# Tuning a minibinder against a Prevotella RagB/SusD protein

The starting design was a 74-residue minibinder that laid two of its three helices against a mostly helical surface of its target, a RagB/SusD family nutrient uptake outer membrane protein from Prevotella sp.

Target sequence: MYSAIKDYNIFISSAQNYGNANADSKADADLYAGEALCFRAYSYMELVRHFAKAYNAATASSDLGVPLVIAYNQLEKPHRATVAKVYEQIKADLDQAASLGIADKKGKLRSELVTADVLNMLYARYYLDTKNNEKAAEYAEKVINSEAEYVVSSNADYK

Starting binder: SRKLSRSELIALFFAAQLYSQAEELEGDDPVIEELIEKLGDLIDDMEDIIGDVDDLDDDYAELKDAIRSFKRSR

Structure prediction before any mutation:
Amino acid sequence: MYSAIKDYNIFISSAQNYGNANADSKADADLYAGEALCFRAYSYMELVRHFAKAYNAATASSDLGVPLVIAYNQLEKPHRATVAKVYEQIKADLDQAASLGIADKKGKLRSELVTADVLNMLYARYYLDTKNNEKAAEYAEKVINSEAEYVVSSNADYK
Amino acid sequence: SRKLSRSELIALFFAAQLYSQAEELEGDDPVIEELIEKLGDLIDDMEDIIGDVDDLDDDYAELKDAIRSFKRSR
Repeated sequence: MYSAIKDYNIFISSAQNYGNANADSKADADLYAGEALCFRAYSYMELVRHFAKAYNAATASSDLGVPLVIAYNQLEKPHRATVAKVYEQIKADLDQAASLGIADKKGKLRSELVTADVLNMLYARYYLDTKNNEKAAEYAEKVINSEAEYVVSSNADYK
Repeated sequence: SRKLSRSELIALFFAAQLYSQAEELEGDDPVIEELIEKLGDLIDDMEDIIGDVDDLDDDYAELKDAIRSFKRSR
């Protein structure tokens, strides 16, 4: 939904501005921006899957996707970007979230929403959508192996 | 027993979505077939953990319903 995307755009800009102005808070601000980037990437994956043709490497550069609204102060809705451009933006959002600290984040608190496992599942979905089955499996296996550790730990607690 | 965090529930929700998408793909790519099997095993293991927790909040209940729905759509 575009109203949620606009909220993410505002939040990303605000978190990065605050972290840039407040060095002691930059690491936390970066993680908050990374979470919003992950949710924006997910929102665009849902939009492009429901309202555009499936990714096809031969035609994605000309197939119409959805409008990309990624700036805080964007006053006019742009024309539909190509399917290729939408997936490029999705990948860029995930890469930026990773660089902001999400790739190394392991959260055990119930209030934490986005961690490395969430990011890696979004990468797996991105790669499956763009027909890279090997990369999709690679990223999914990172999560499967991480969650298998939790299952083993839970079984040990049954002593 | 242990409780899953909100992030673990979100990761599991996305794993269930990926499982459903992989099952809908046409063809017989062995990479995808192995992925479906591993995701199914993960989802089953986590469903057993969730089912052992008596004090589930609304987030857990919604996740359990989503997992059952994905399995039924097979």

The binder's first helix set Ile10, Phe14 and Leu18 along a hydrophobic strip that included target Val118, Met121 and Leu128. Its second helix ran from target Asn133 past Ile144 to Val151. All structures and binding effects described here were computed rather than measured.

Each variant added mutations to the parent sequence, meaning the best binder up to that point.

## The N-terminal end and the helix faces

In L4H+I32M, the original Leu4 had only grazed target Arg110, while Ile32 had rested against target Asn133. Introducing the pair was predicted to lower binding. No reliable bound arrangement emerged, so contacts could not explain the loss.

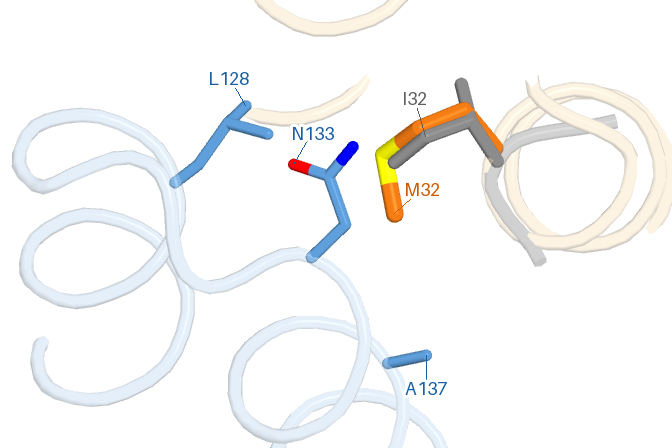
I32M beside target Leu128, Asn133 and Ala137, with the old side chain gray, the new one orange and target residues blue. In every panel, a dashed line is a polar contact in that particular model; the text follows the consensus of the predictions, so the two can differ.

E8Q+F14L replaced Glu8, which lay against target Tyr150 and near the negative Glu147, and Phe14, which touched target Tyr42, Val118, Met121 and Leu122. The modelled hold became tighter, and this variant became the parent sequence. Gln8 hydrogen-bonded to target Glu147, plausibly turning a repulsion into an attraction, while Leu14 kept its neighbours except target Val118. Binder Lys3 gained a backbone hydrogen bond to target Tyr150 as binder Arg2 left that ring.

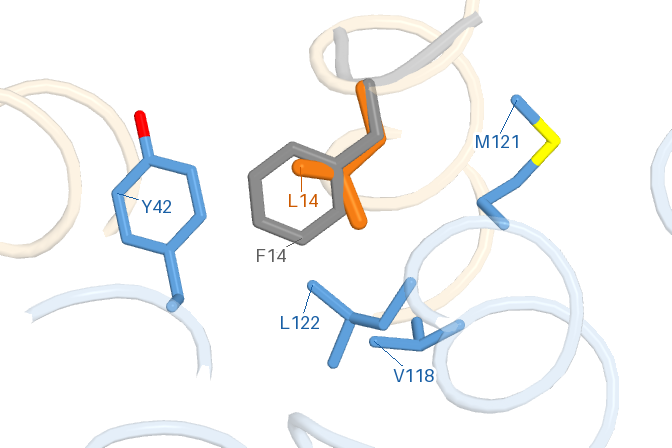
F14L among target Tyr42, Val118, Met121 and Leu122.

L35F+D45N altered the second helix, where Leu35 met target Ala137 and Asp45 met target Val151. Binding was expected to decrease relative to the parent. Phe35 reached target Ala136 as well as Ala137, but Asn45 had no lasting partner. The lost contact or the ring's awkward bulk may have been responsible.

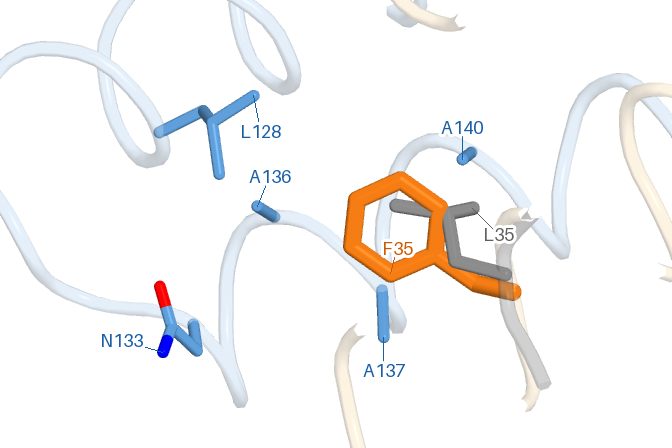
L35F near target Ala136, Ala137 and Ala140.

R6K+A22K changed Arg6, which leaned on target Arg110 and Leu113, and Ala22, which brushed target Leu128. With these lysines, the prediction showed much looser binding. The binder could not be placed with confidence, leaving the cause unclear.

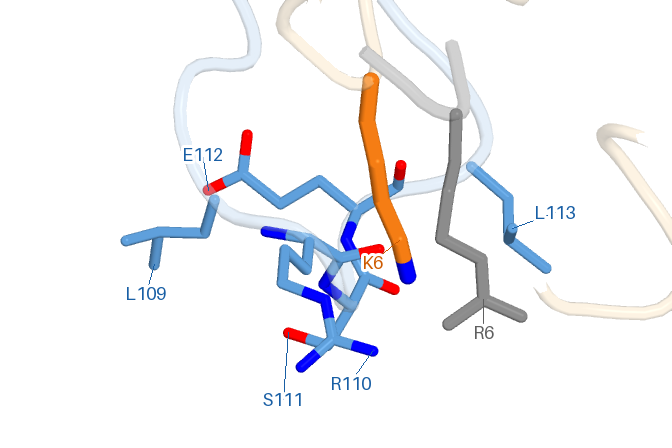
R6K, laid onto the parent's pose, near target Arg110, Glu112 and Leu113.

## The hydrophobic patch and its charged rim

L14K+R74N replaced Leu14, nestled against target Tyr42, Met121 and Leu122, and Arg74, which had no regular target partner. Predicted binding suffered badly, and no dependable pose remained. The likely reason was the cost of burying a charged lysine in an oily patch.

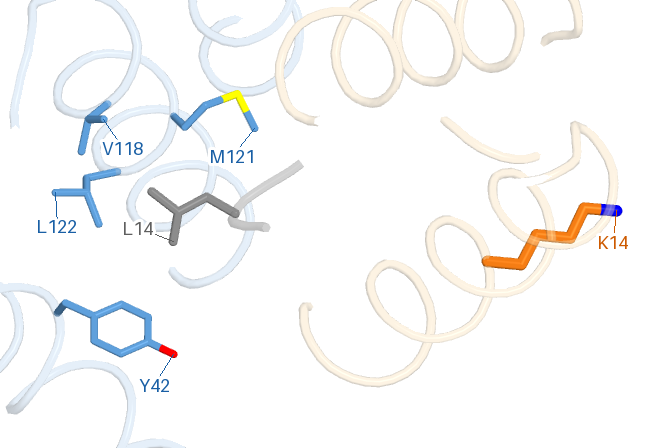
L14K, laid onto the parent's pose, among target Tyr42, Met121 and Leu122.

L14F+S73R returned that same leucine to phenylalanine and changed Ser73, which made no consistent target contact. The computed consequence for complex formation was essentially no difference, so the parent was kept. Phe14 regained target Val118, and binder Arg2, Ala11 and Gln21 picked up target Tyr150, Val118 and Arg49, respectively. The patch apparently accepted either side chain, suggesting that E8Q mattered more in the earlier gain.

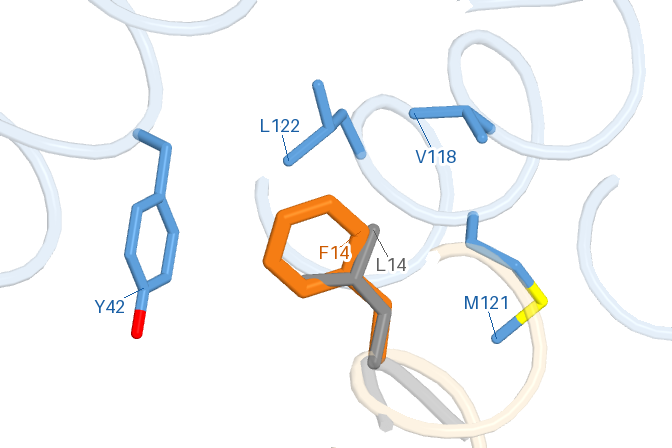
L14F among target Tyr42, Val118, Met121 and Leu122.

A16I+Q21E changed Ala16, which had no stable target contact, and Gln21, which touched target Leu128 and hydrogen-bonded to target Asp129. Introducing them raised predicted binding, and both were carried forward into the new parent sequence.

Glu21 formed salt bridges with target Arg49 and Arg125, which probably outweighed its closeness to the like charge of target Asp129. Binder Arg2 also gained a hydrogen bond to target Ser154. Ile16 still did not engage the target, although an indirect contribution could not be excluded.

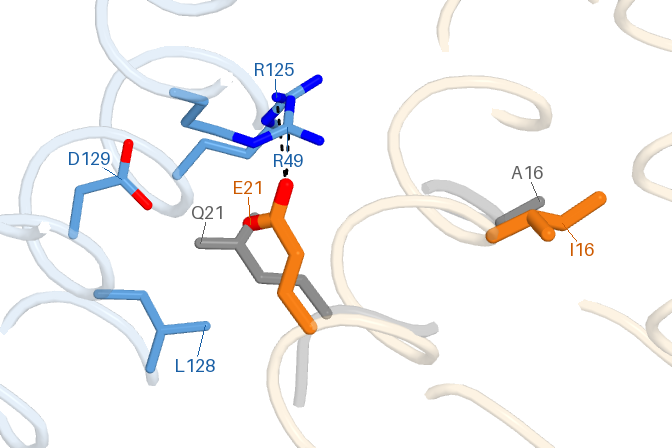
Q21E and A16I, with target Arg49, Arg125, Leu128 and Asp129.

L14F+L35N swapped the leucine beside target Tyr42, Met121 and Leu122, and the one on target Ala137. It left the modelled hold far looser, with no trustworthy pose. Since Phe14 had been tolerated in an earlier parent, suspicion fell on Asn35, a short, polar replacement for a hydrophobic contact.

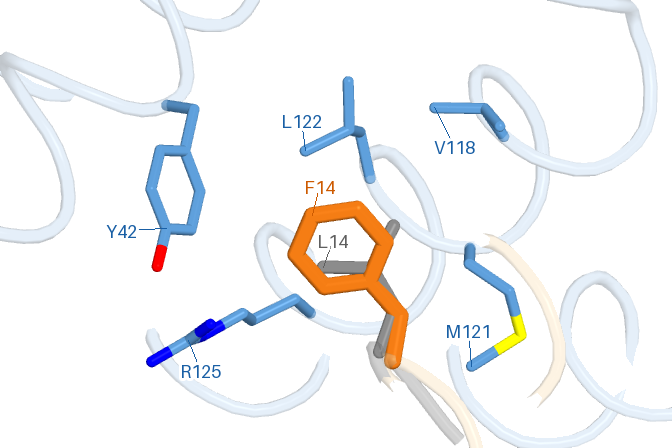
L14F near target Tyr42, Met121, Leu122 and Arg125.

## Along the two binding helices

In A15P+D45E, the old Ala15 had lightly touched target Met121, and Asp45 had rested on target Val151. Binding was expected to fall sharply. The binder shifted, with Pro15 against target Met121 and Glu45 just reaching target Arg110. Binder Arg6 and Ile10 found target Phe39, but the hydrogen bonds to target Tyr150 and Ser154 disappeared. Proline, which cannot donate a backbone hydrogen bond, may have distorted the first helix.

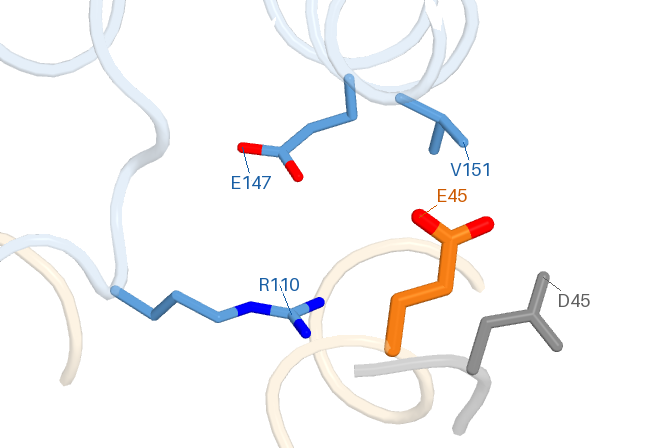
D45E with target Arg110, Glu147 and Val151.

A15E+I49A changed the same alanine beside target Met121, along with Ile49, which covered target Tyr150 and Val151. What the prediction showed was far weaker binding, without a convincing pose. A charge beside methionine and the loss of isoleucine's hydrophobic bulk were both plausible causes.

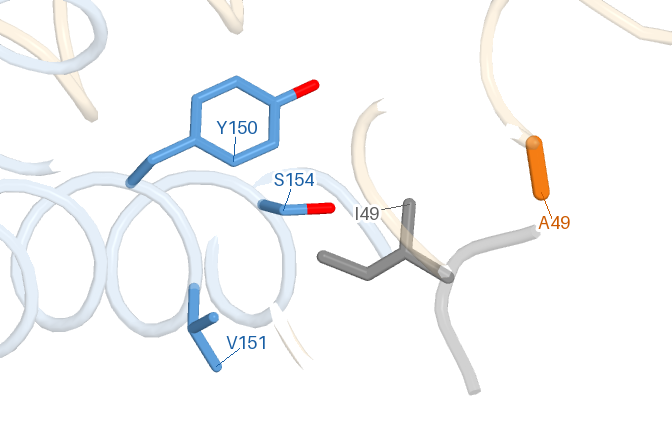
I49A, laid onto the parent's pose, near target Tyr150, Val151 and Ser154.

S7F+L14V altered Leu14, in its patch around target Met121, and Ser7, which nestled against target Leu113 and Thr115 and shared a backbone-to-backbone hydrogen bond with target Glu112. Computed binding suffered greatly, and the binder's placement became uncertain. A large ring may have forced the backbones apart, or the shorter valine may have underfilled the patch.

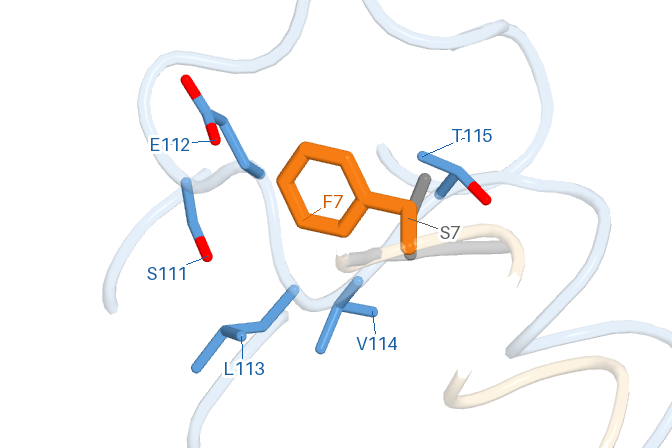
S7F, laid onto the parent's pose, beside target Glu112, Leu113 and Thr115.

L14K+D29S again replaced the leucine on target Met121, together with Asp29, a loop residue hydrogen-bonded to target Asn133. The predicted result for complex formation was a large loss, with no reliable pose. This fitted the idea that the patch disfavored lysine, though Ser29 may also have contributed.

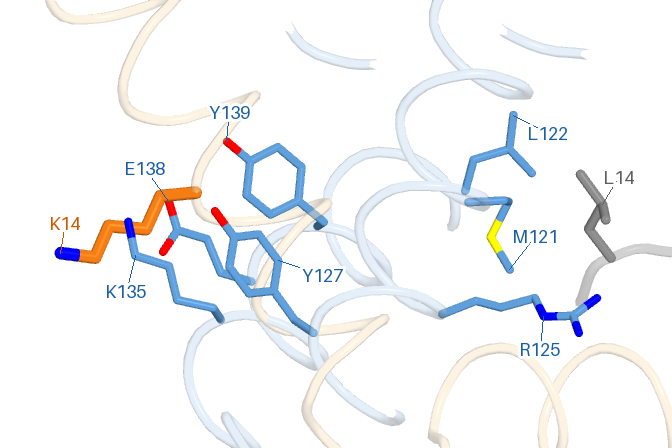
L14K, laid onto the parent's pose, with target Met121, Leu122 and Arg125.

## Polar contacts and their neighbours

R2Y+L35W replaced Arg2, which hydrogen-bonded to target Ser154 and lay against target Tyr158, and Leu35, on target Ala137. Introducing these aromatics was predicted to lower binding. Tyr2 touched target Ser154 without the hydrogen bond, and Trp35 spanned target Ala137 and Ala140. Binder Glu21 lost its salt bridge to target Arg125, though also its proximity to target Asp129. The added packing apparently could not repay the missing polar bonds.

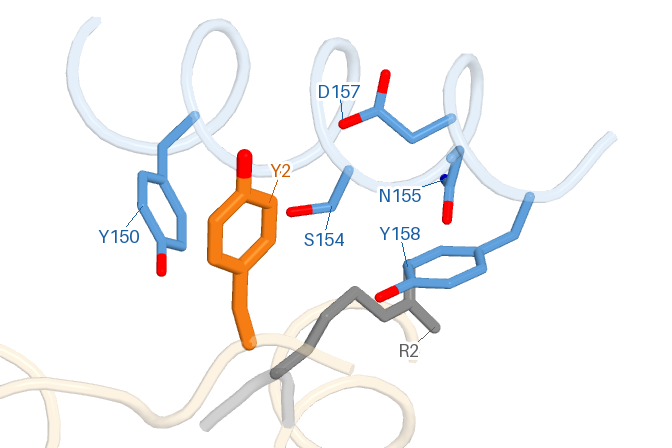
R2Y near target Tyr150, Ser154 and Tyr158.

Q17W+D45L changed Gln17, which hydrogen-bonded to target Tyr42 and Arg125, and Asp45, on target Val151. The pair left the computed grip much looser. Trp17 lay against target Arg49 and Arg125 but made neither hydrogen bond, while Leu45 kept target Val151. Binder Arg2 and Lys3 lost their hydrogen bonds too, so a thinner polar network was the likely explanation.

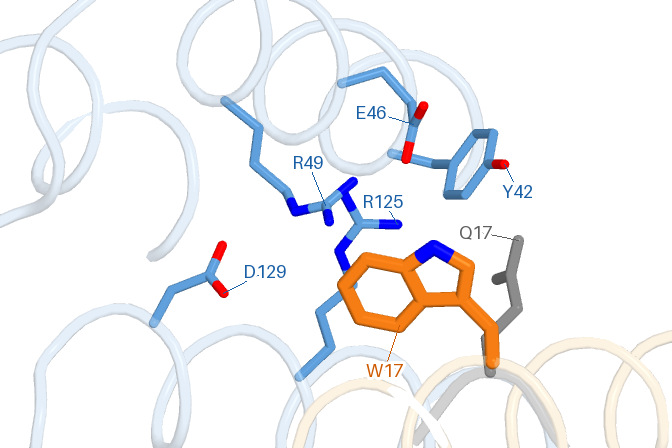
Q17W among target Tyr42, Arg49 and Arg125.

R6L+L18R replaced Arg6, resting on target Leu113, and Leu18, surrounded by target Met121, Ala124, Arg125 and Leu128. Binding was expected to drop far below the parent's. No credible pose emerged, but Arg18 would probably have brought positive charge into a largely nonpolar site beside target Arg125.

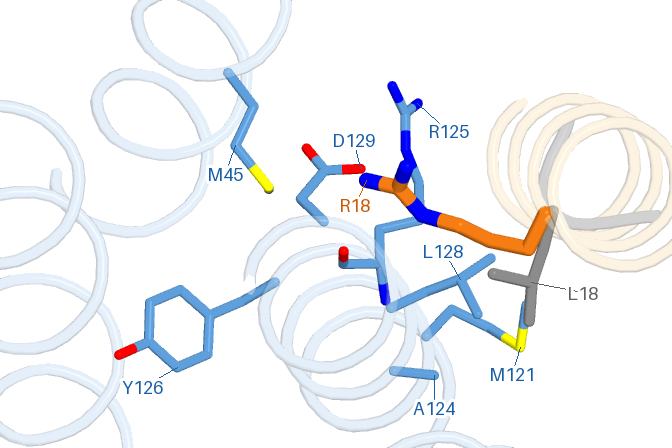
L18R, laid onto the parent's pose, among target Met121, Ala124, Arg125 and Leu128.

D29E+K38L altered Asp29, hydrogen-bonded to target Asn133, and Lys38, salt-bridged to target Glu141. With both introduced, the model showed much looser binding and no settled placement. Leucine could not form the salt bridge, and the longer glutamate may have misaligned the hydrogen bond.

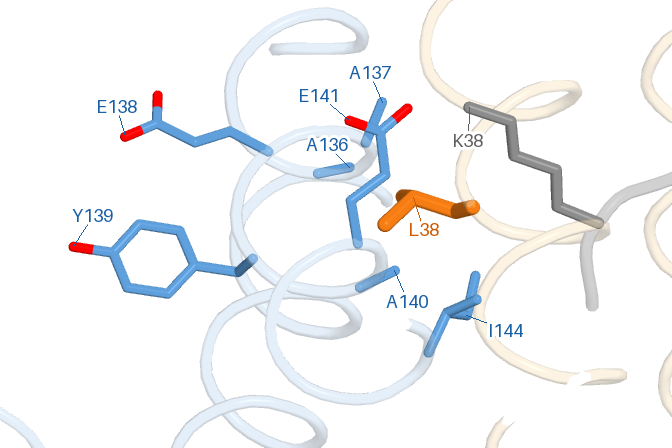
K38L, laid onto the parent's pose, near target Ala137, Glu141 and Ile144.

## The whole interface

The best design carried E8Q+F14L+A16I+Q21E. It was predicted to bind far better than the starting design, with a confidently modelled interface.

Final binder: SRKLSRSQLIALFLAIQLYSEAEELEGDDPVIEELIEKLGDLIDDMEDIIGDVDDLDDDYAELKDAIRSFKRSR

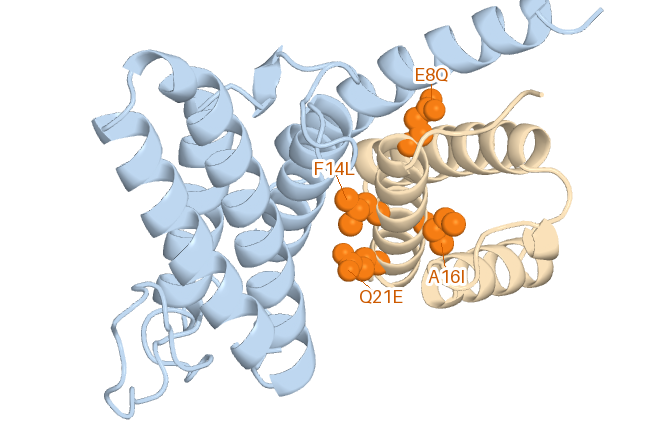
The final complex, with the target pale blue, the binder pale orange and side chains that differ from the start as orange spheres.

Because mutations came in pairs, single-position preferences remained inferences. The predictions favored a hydrophobic centre on the binder: leucine or phenylalanine at 14 and leucine at 18 around target Met121, leucine at 35 on target Ala137, and isoleucine at 49 on target Tyr150 and Val151.

Around it, they favored matched polar partners: neutral Gln8 beside target Glu147, acidic Glu21 between target Arg49 and Arg125, and Gln17 bonding to target Tyr42 and Arg125. They also favored keeping the binder's Ser7 small, its Arg2 and Asp29 hydrogen-bonded, its Lys38 paired with target Glu141, and its Arg6 and Asp45 unchanged.

The predictions argued against charge at binder positions 14, 15 or 18, proline within the first helix, polar or aromatic replacements at 35, and trading hydrogen bonds or salt bridges for hydrophobic bulk.